Designing a nanobody against a DUF2513 domain-containing protein

The target was a DUF2513 domain-containing protein from Bombilactobacillus mellis.

Target sequence: MELDYDFVRDLLIFCAESKHKFGPTNKETIEFSKSKNIPINQLAFTVNKLFEAGFTNHEVEYASNKPKRVMPGNLTWEGNEYLNSIKNKSTWNNIKKLISEKGLSISFDVIKDAAKACVKNSLGL

Starting nanobody, numbered sequentially along the chain: DVQLVESGGGLVHPGGSLRLSCAASGRSISDYAMGWFRQAPGKDREFVAAIGQIYGIAYYADSVQGRFTISRDNDKNSVYLQMNSLKPEDTAVYYCAATSGYAGPTSPSEADYWGRGTQVTVSS

Co-folded model of the target and the binder:
């Protein structure tokens, strides 16, 4: 199973817009994932990877080898800074285009570098 | 700084509908989460509705849930409040608010910028 970086962006925005003290509820998160056509196992994988990356502060809770609580929690500082660099839809599309044109494997580090390059271009540097 | 100007207030009978508009200038609202607040005479400014910056996740005060709808149109640099099934207790000056955070402001202390307000009066 591999990360869907479009869904990563979607999920980070969803966390950032939550007014709940501890981020989106479990029910809200599952409903959001369904609205994006993301199955529960992909959602759980994504939540755990965001936690491992230090972007969010909750990992998945399991019961009987099945995802029980899949809430991502709140954005960390690093998660907020990552989201700020990709939140604009046009910027996000340009980042993906640049990575693809260069034949690079997508990763958080490559996205961050591509985001810096897109900012430099928009400033005419 | 973003500048906010509300319009669309007026007098309406109970059970009627009204749509408020908040036109922004100086900066694009695409960088702001937005909200609506109201203040009746002699009362504190209270939360009505909020909308997130990017996806526009909305929150409502309990007293307006199911009757009011907040929306945003970044192309028109505007935020709206559709008010249905209006009651006399909805009578107030309505204020548009903005904050630079992702989530909409649900208390006055969370708002960085305010409009001048528009009067809504619900009366027989």
């Amino acid at each position: 199973m591999e990360l869907d970086y479009d869904f990563v962006r979607d999920l980070l925005i969803f966390c950032a817009e939550s007014k709940h003290k501890f981020g989106p509820t479990n029910k809200e998160t599952i409903e959001f994932s369904k609205s994006k056509n993301i199955p529960i196992n992909q959602l759980a994988f994504t939540v755990n990877k965001l936690f491992e990356a230090g972007f969010t502060n909750h990992e998945v809770e399991y019961a009987s080898n099945k995802p029980k609580r899949v809430m991502p929690g709140n954005l960390t500082w690093e998660g907020n800074e990552y989201l700020n660099s990709i939140k604009n839809k046009s910027t996000w599309n340009n980042i993906k285009k640049l990575i693809s044109e260069k034949g690079l494997s997508i990763s958080f580090d490559v996205i961050k570098d591509a985001a810096k390059a897109c900012v430099k271009n928009s400033l005419g540097l | 700084d973003v500048q906010l100007v509300e319009s669309g207030g007026g007098l309406v009978h109970p059970g009627g509908s009204l749509r408020l508009s908040c036109a922004a200038s100086g900066r694009s609202i695409s960088d702001y989460a937005m909200g609506w607040f109201r203040q009746a005479p002699g009362k504190d400014r209270e939360f009505v509705a909020a909308i997130g910056q990017i996806y526009g996740i909305a929150y409502y005060a309990d007293s307006v849930q199911g009757r009011f709808t907040i929306s945003r149109d970044n192309d028109k640099n505007s935020v709206y409040l559709q008010m249905n099934s209006l009651k006399p207790e909805d009578t107030a000056v309505y204020y548009c608010a903005a904050t630079s955070g992702y989530a909409g402001p649900t208390s006055p202390s969370e708002a960085d910028y305010w409009g001048r307000g528009t009067q809504v009066t619900v009366s027989s």

All structures and binding effects described here came from computation rather than experiment.

The first candidate carried G104N in the binder's CDR3, where the glycine backbone hydrogen-bonded to target K19. It was predicted to bind far more weakly, and no reliable complex could be modelled. The loop may have needed glycine's small size or backbone freedom. The starting design remained the template, the design to which each mutation was added and against which it was judged.

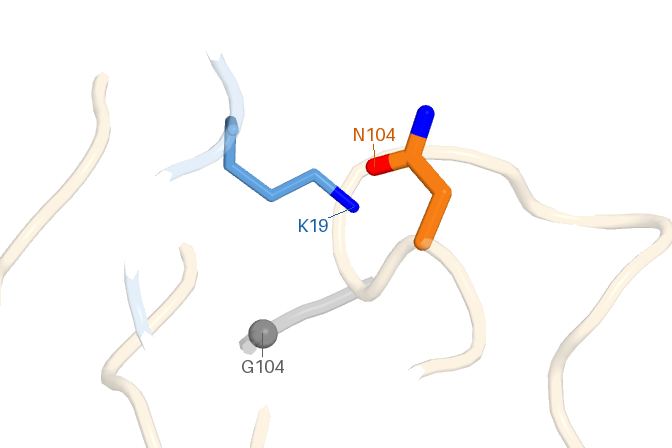
G104N laid onto the template's pose beside target K19, with the old side chain gray, the new one orange and target residues blue. These views use one predicted model apiece and draw its polar contacts as dashes; the text counts only contacts that most of the models share.

I54F changed a CDR2 isoleucine that rested against target I13 and K87 and made a backbone hydrogen bond to E17. The predicted effect was negative. Phenylalanine kept I13 and E17 but lost K87, and although nearby residues gained contacts, binder I57 lost its backbone bond to E17. The larger ring probably shifted the loop.

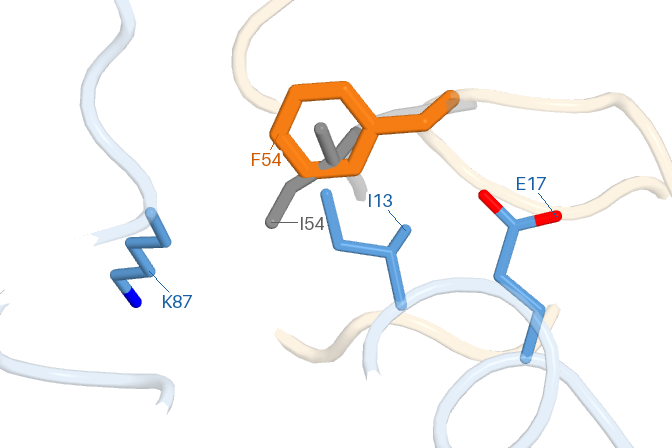
I54F with target I13, E17 and K87.

A58T altered a CDR2 residue with no lasting contact to the target. Predicted binding was essentially unchanged. Threonine made no steady contact either, so the position probably mattered little to the interface.

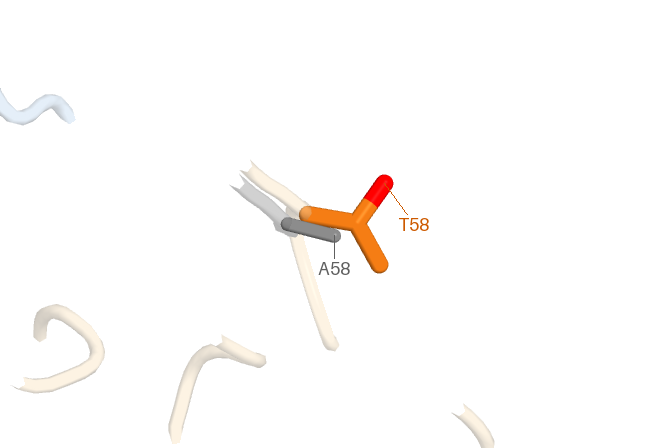
A58T, with no target residue near enough to draw.

In CDR3, E110M replaced a glutamate that formed a salt bridge with target K19. This candidate ranked far lower and gave no trustworthy binding arrangement. Removing a negative charge near the lysine was a plausible cause.

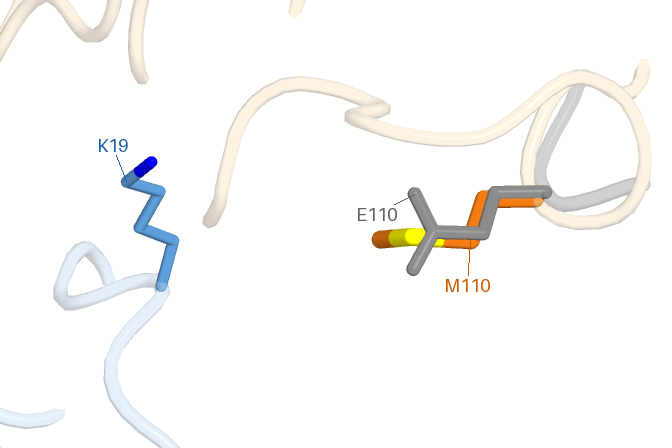
E110M with target K19.

I57E exchanged the CDR2 isoleucine that lay against target F14 and E17 and bonded to E17 through its backbone. Predicted binding was sharply reduced, and the binder's placement became uncertain. The new carboxylate would have sat beside that of E17, probably repelling it.

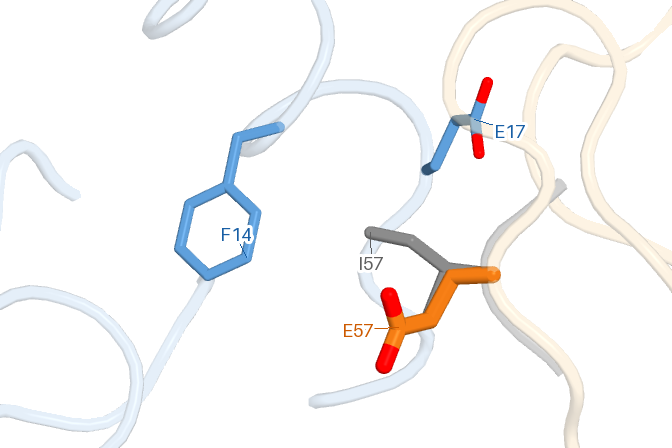
I57E laid onto the template's pose, with target F14 and E17.

Y55L replaced a CDR2 tyrosine that touched target D10, I13 and F32, with hydrogen bonds to D10 and, through its backbone, to E17. The candidate was predicted to bind more tightly and became the template. Leucine gave up D10 but kept the rest and added F14, while binder Q53 gained a backbone bond to E17. A branched, nonpolar side chain apparently fitted the hydrophobic patch of I13, F14 and F32 well enough to outweigh the lost hydrogen bond.

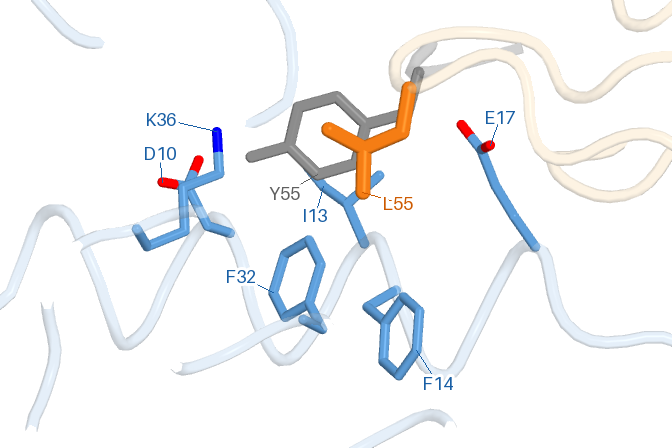
Y55L with target D10, I13, F14, E17, F32 and K36.

I57T returned to the isoleucine beside target F14 and E17. The mutation was predicted to boost binding, and the template now carried both Y55L and I57T. Threonine retained the backbone bond and close contact with E17 and added a side-chain hydrogen bond to it. Its contact with F14 disappeared, as did that of binder A103 with K19. A neutral hydroxyl probably suited E17 because it could donate a hydrogen bond without bringing a like charge.

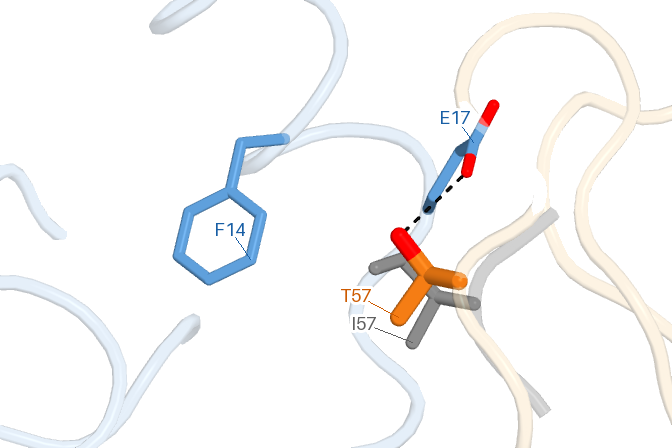
I57T with target F14 and E17.

Q53M changed a CDR2 glutamine whose only steady contact was its backbone bond to target E17. The candidate ranked about level with the template and was not kept. Methionine preserved the bond, as expected for an interaction that did not use the side chain.

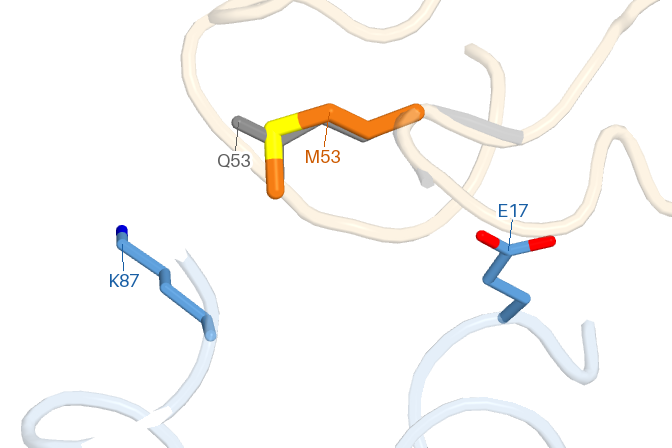
Q53M with target E17 and K87.

Y102S replaced the CDR3 tyrosine that nestled against target A16, L83 and K87 and hydrogen-bonded to N84. The predicted effect was strongly negative. The binder was modelled in a different position, with serine bonding to target N26 and touching K27. The ring had probably anchored CDR3 to those helical residues, and serine was too small to do so.

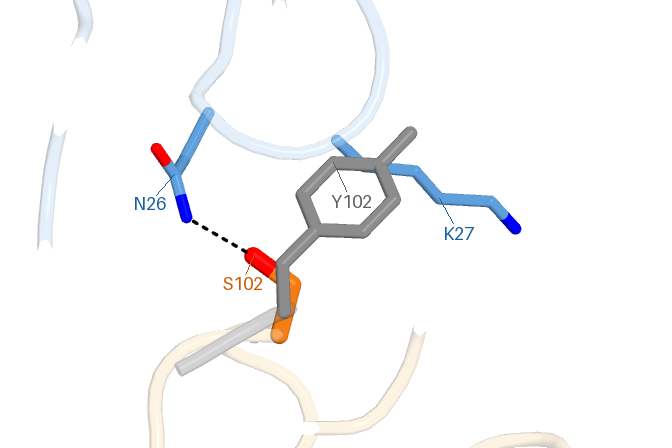
Y102S with target N26 and K27, the earlier binder laid onto the new pose.

T106Q lengthened a CDR3 residue that leaned on target K19. This candidate was predicted to bind more weakly. Glutamine still touched K19, but the lysine lost its backbone bond from binder G104 and its salt bridge with binder E110. The longer side chain may have crowded the space around the lysine.

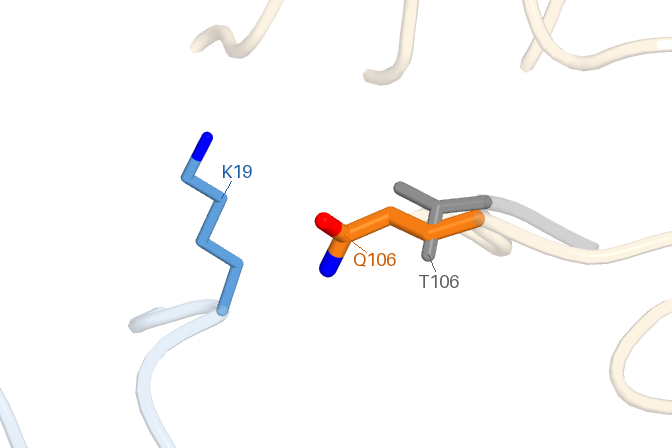
T106Q with target K19.

T57S removed a methyl group from the threonine that touched and hydrogen-bonded to target E17. Predicted binding stayed about the same, and the template kept threonine. Serine reproduced its contacts, suggesting that the hydroxyl was the useful feature.

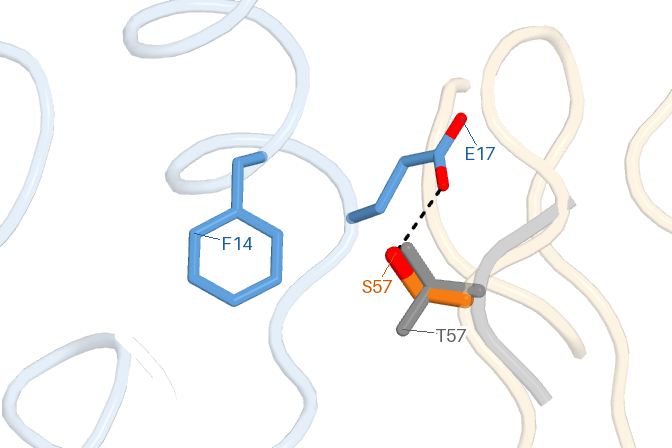
T57S with target F14 and E17.

G56H added a side chain where the CDR2 backbone bonded to target E17. The candidate ranked lower. The bond survived, so the contacts did not explain the result, though histidine may have strained a turn that suited glycine.

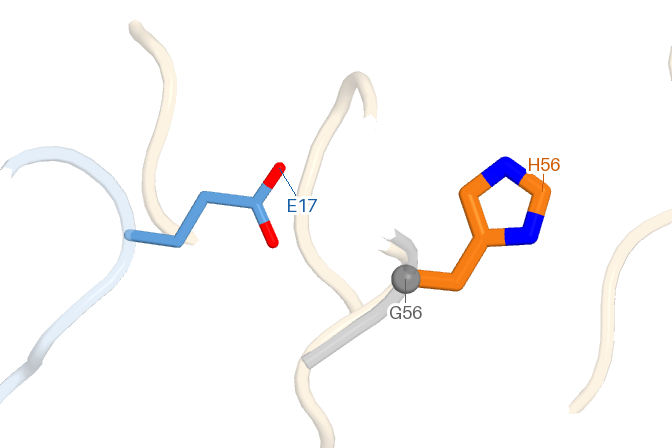
G56H with target E17.

E110D shortened the acidic side chain paired with target K19. Predicted binding was roughly unchanged, and the mutation was not carried forward. Aspartate made no persistent target contact, and binder G104 lost its bond to K19. Set beside E110M, this suggested that a nearby negative charge mattered more than the salt bridge itself. It also meant that losing these same bonds was unlikely to explain T106Q fully.

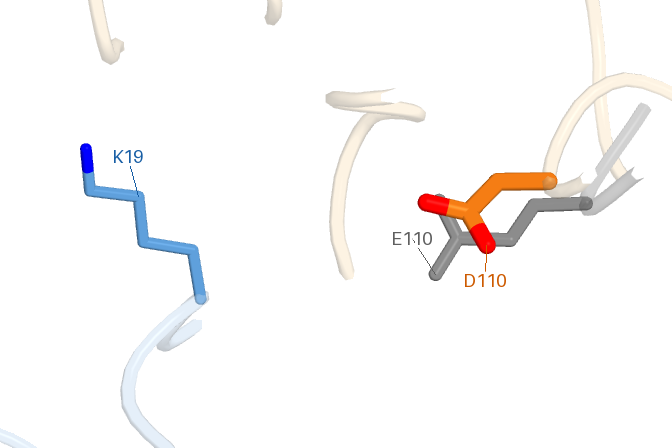
E110D with target K19.

L55A trimmed the leucine that contacted target I13, F14 and F32 and bonded through its backbone to E17. The mutation was predicted to diminish binding. Alanine kept only the backbone bond, while binder Q53 gained a hydrogen bond to K87. Leaving the hydrophobic patch uncovered probably cost more than that new bond returned.

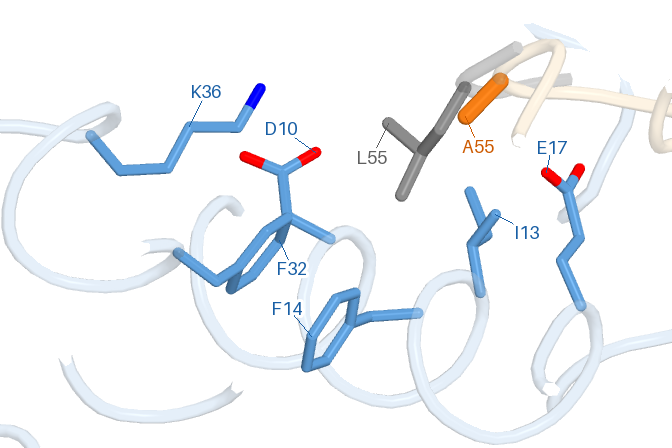
L55A with target D10, I13, F14, E17, F32 and K36.

Y102W enlarged the ring that met target A16, L83 and K87 and hydrogen-bonded to N84. Predicted binding was reduced. Tryptophan kept the packing and reached I13, and binder L55 and A103 gained contacts with E17 and K19, respectively, but the bond to N84 was gone. Tyrosine seemed to offer both the bulk that serine lacked and a hydroxyl that tryptophan could not supply.

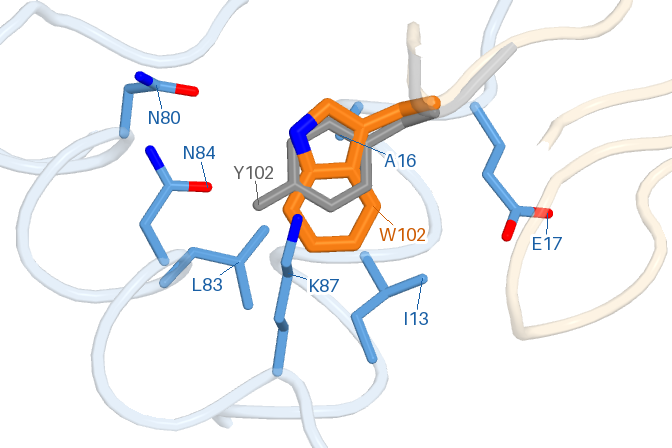
Y102W with target I13, A16, E17, N80, L83, N84 and K87.

The best design overall combined Y55L and I57T. It was predicted to bind far more tightly than the starting nanobody, and its interface was modelled with confidence.

Final sequence: DVQLVESGGGLVHPGGSLRLSCAASGRSISDYAMGWFRQAPGKDREFVAAIGQILGTAYYADSVQGRFTISRDNDKNSVYLQMNSLKPEDTAVYYCAATSGYAGPTSPSEADYWGRGTQVTVSS

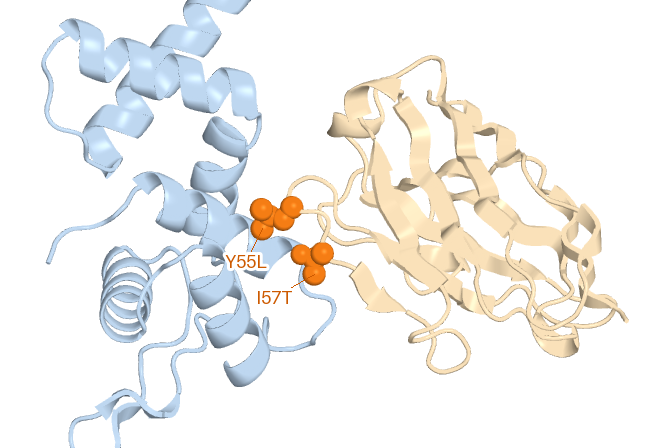
The final complex, with the target pale blue, the binder pale orange and the side chains that differ from the start as orange spheres.

The predictions favored a CDR2 whose backbone, from position 53 to 57, bonded to target E17. Within it, they preferred isoleucine to phenylalanine at 54, leucine at 55 to cover target I13, F14 and F32, glycine at 56, and a small hydroxyl side chain at 57. In CDR3, they favored tyrosine at 102 to fill the space by target A16, L83 and K87 and bond to N84. Around target K19, which binder Y59 also contacted, they favored glycine at 104, threonine at 106 and an acidic residue at 110. Positions 53 and 58 tolerated the mutations tried. The changes to avoid, by these predictions, were a negative charge beside E17, loss of the negative charge near K19, very small residues at 55 or 102, and added bulk at 54, 56, 102, 104 or 106.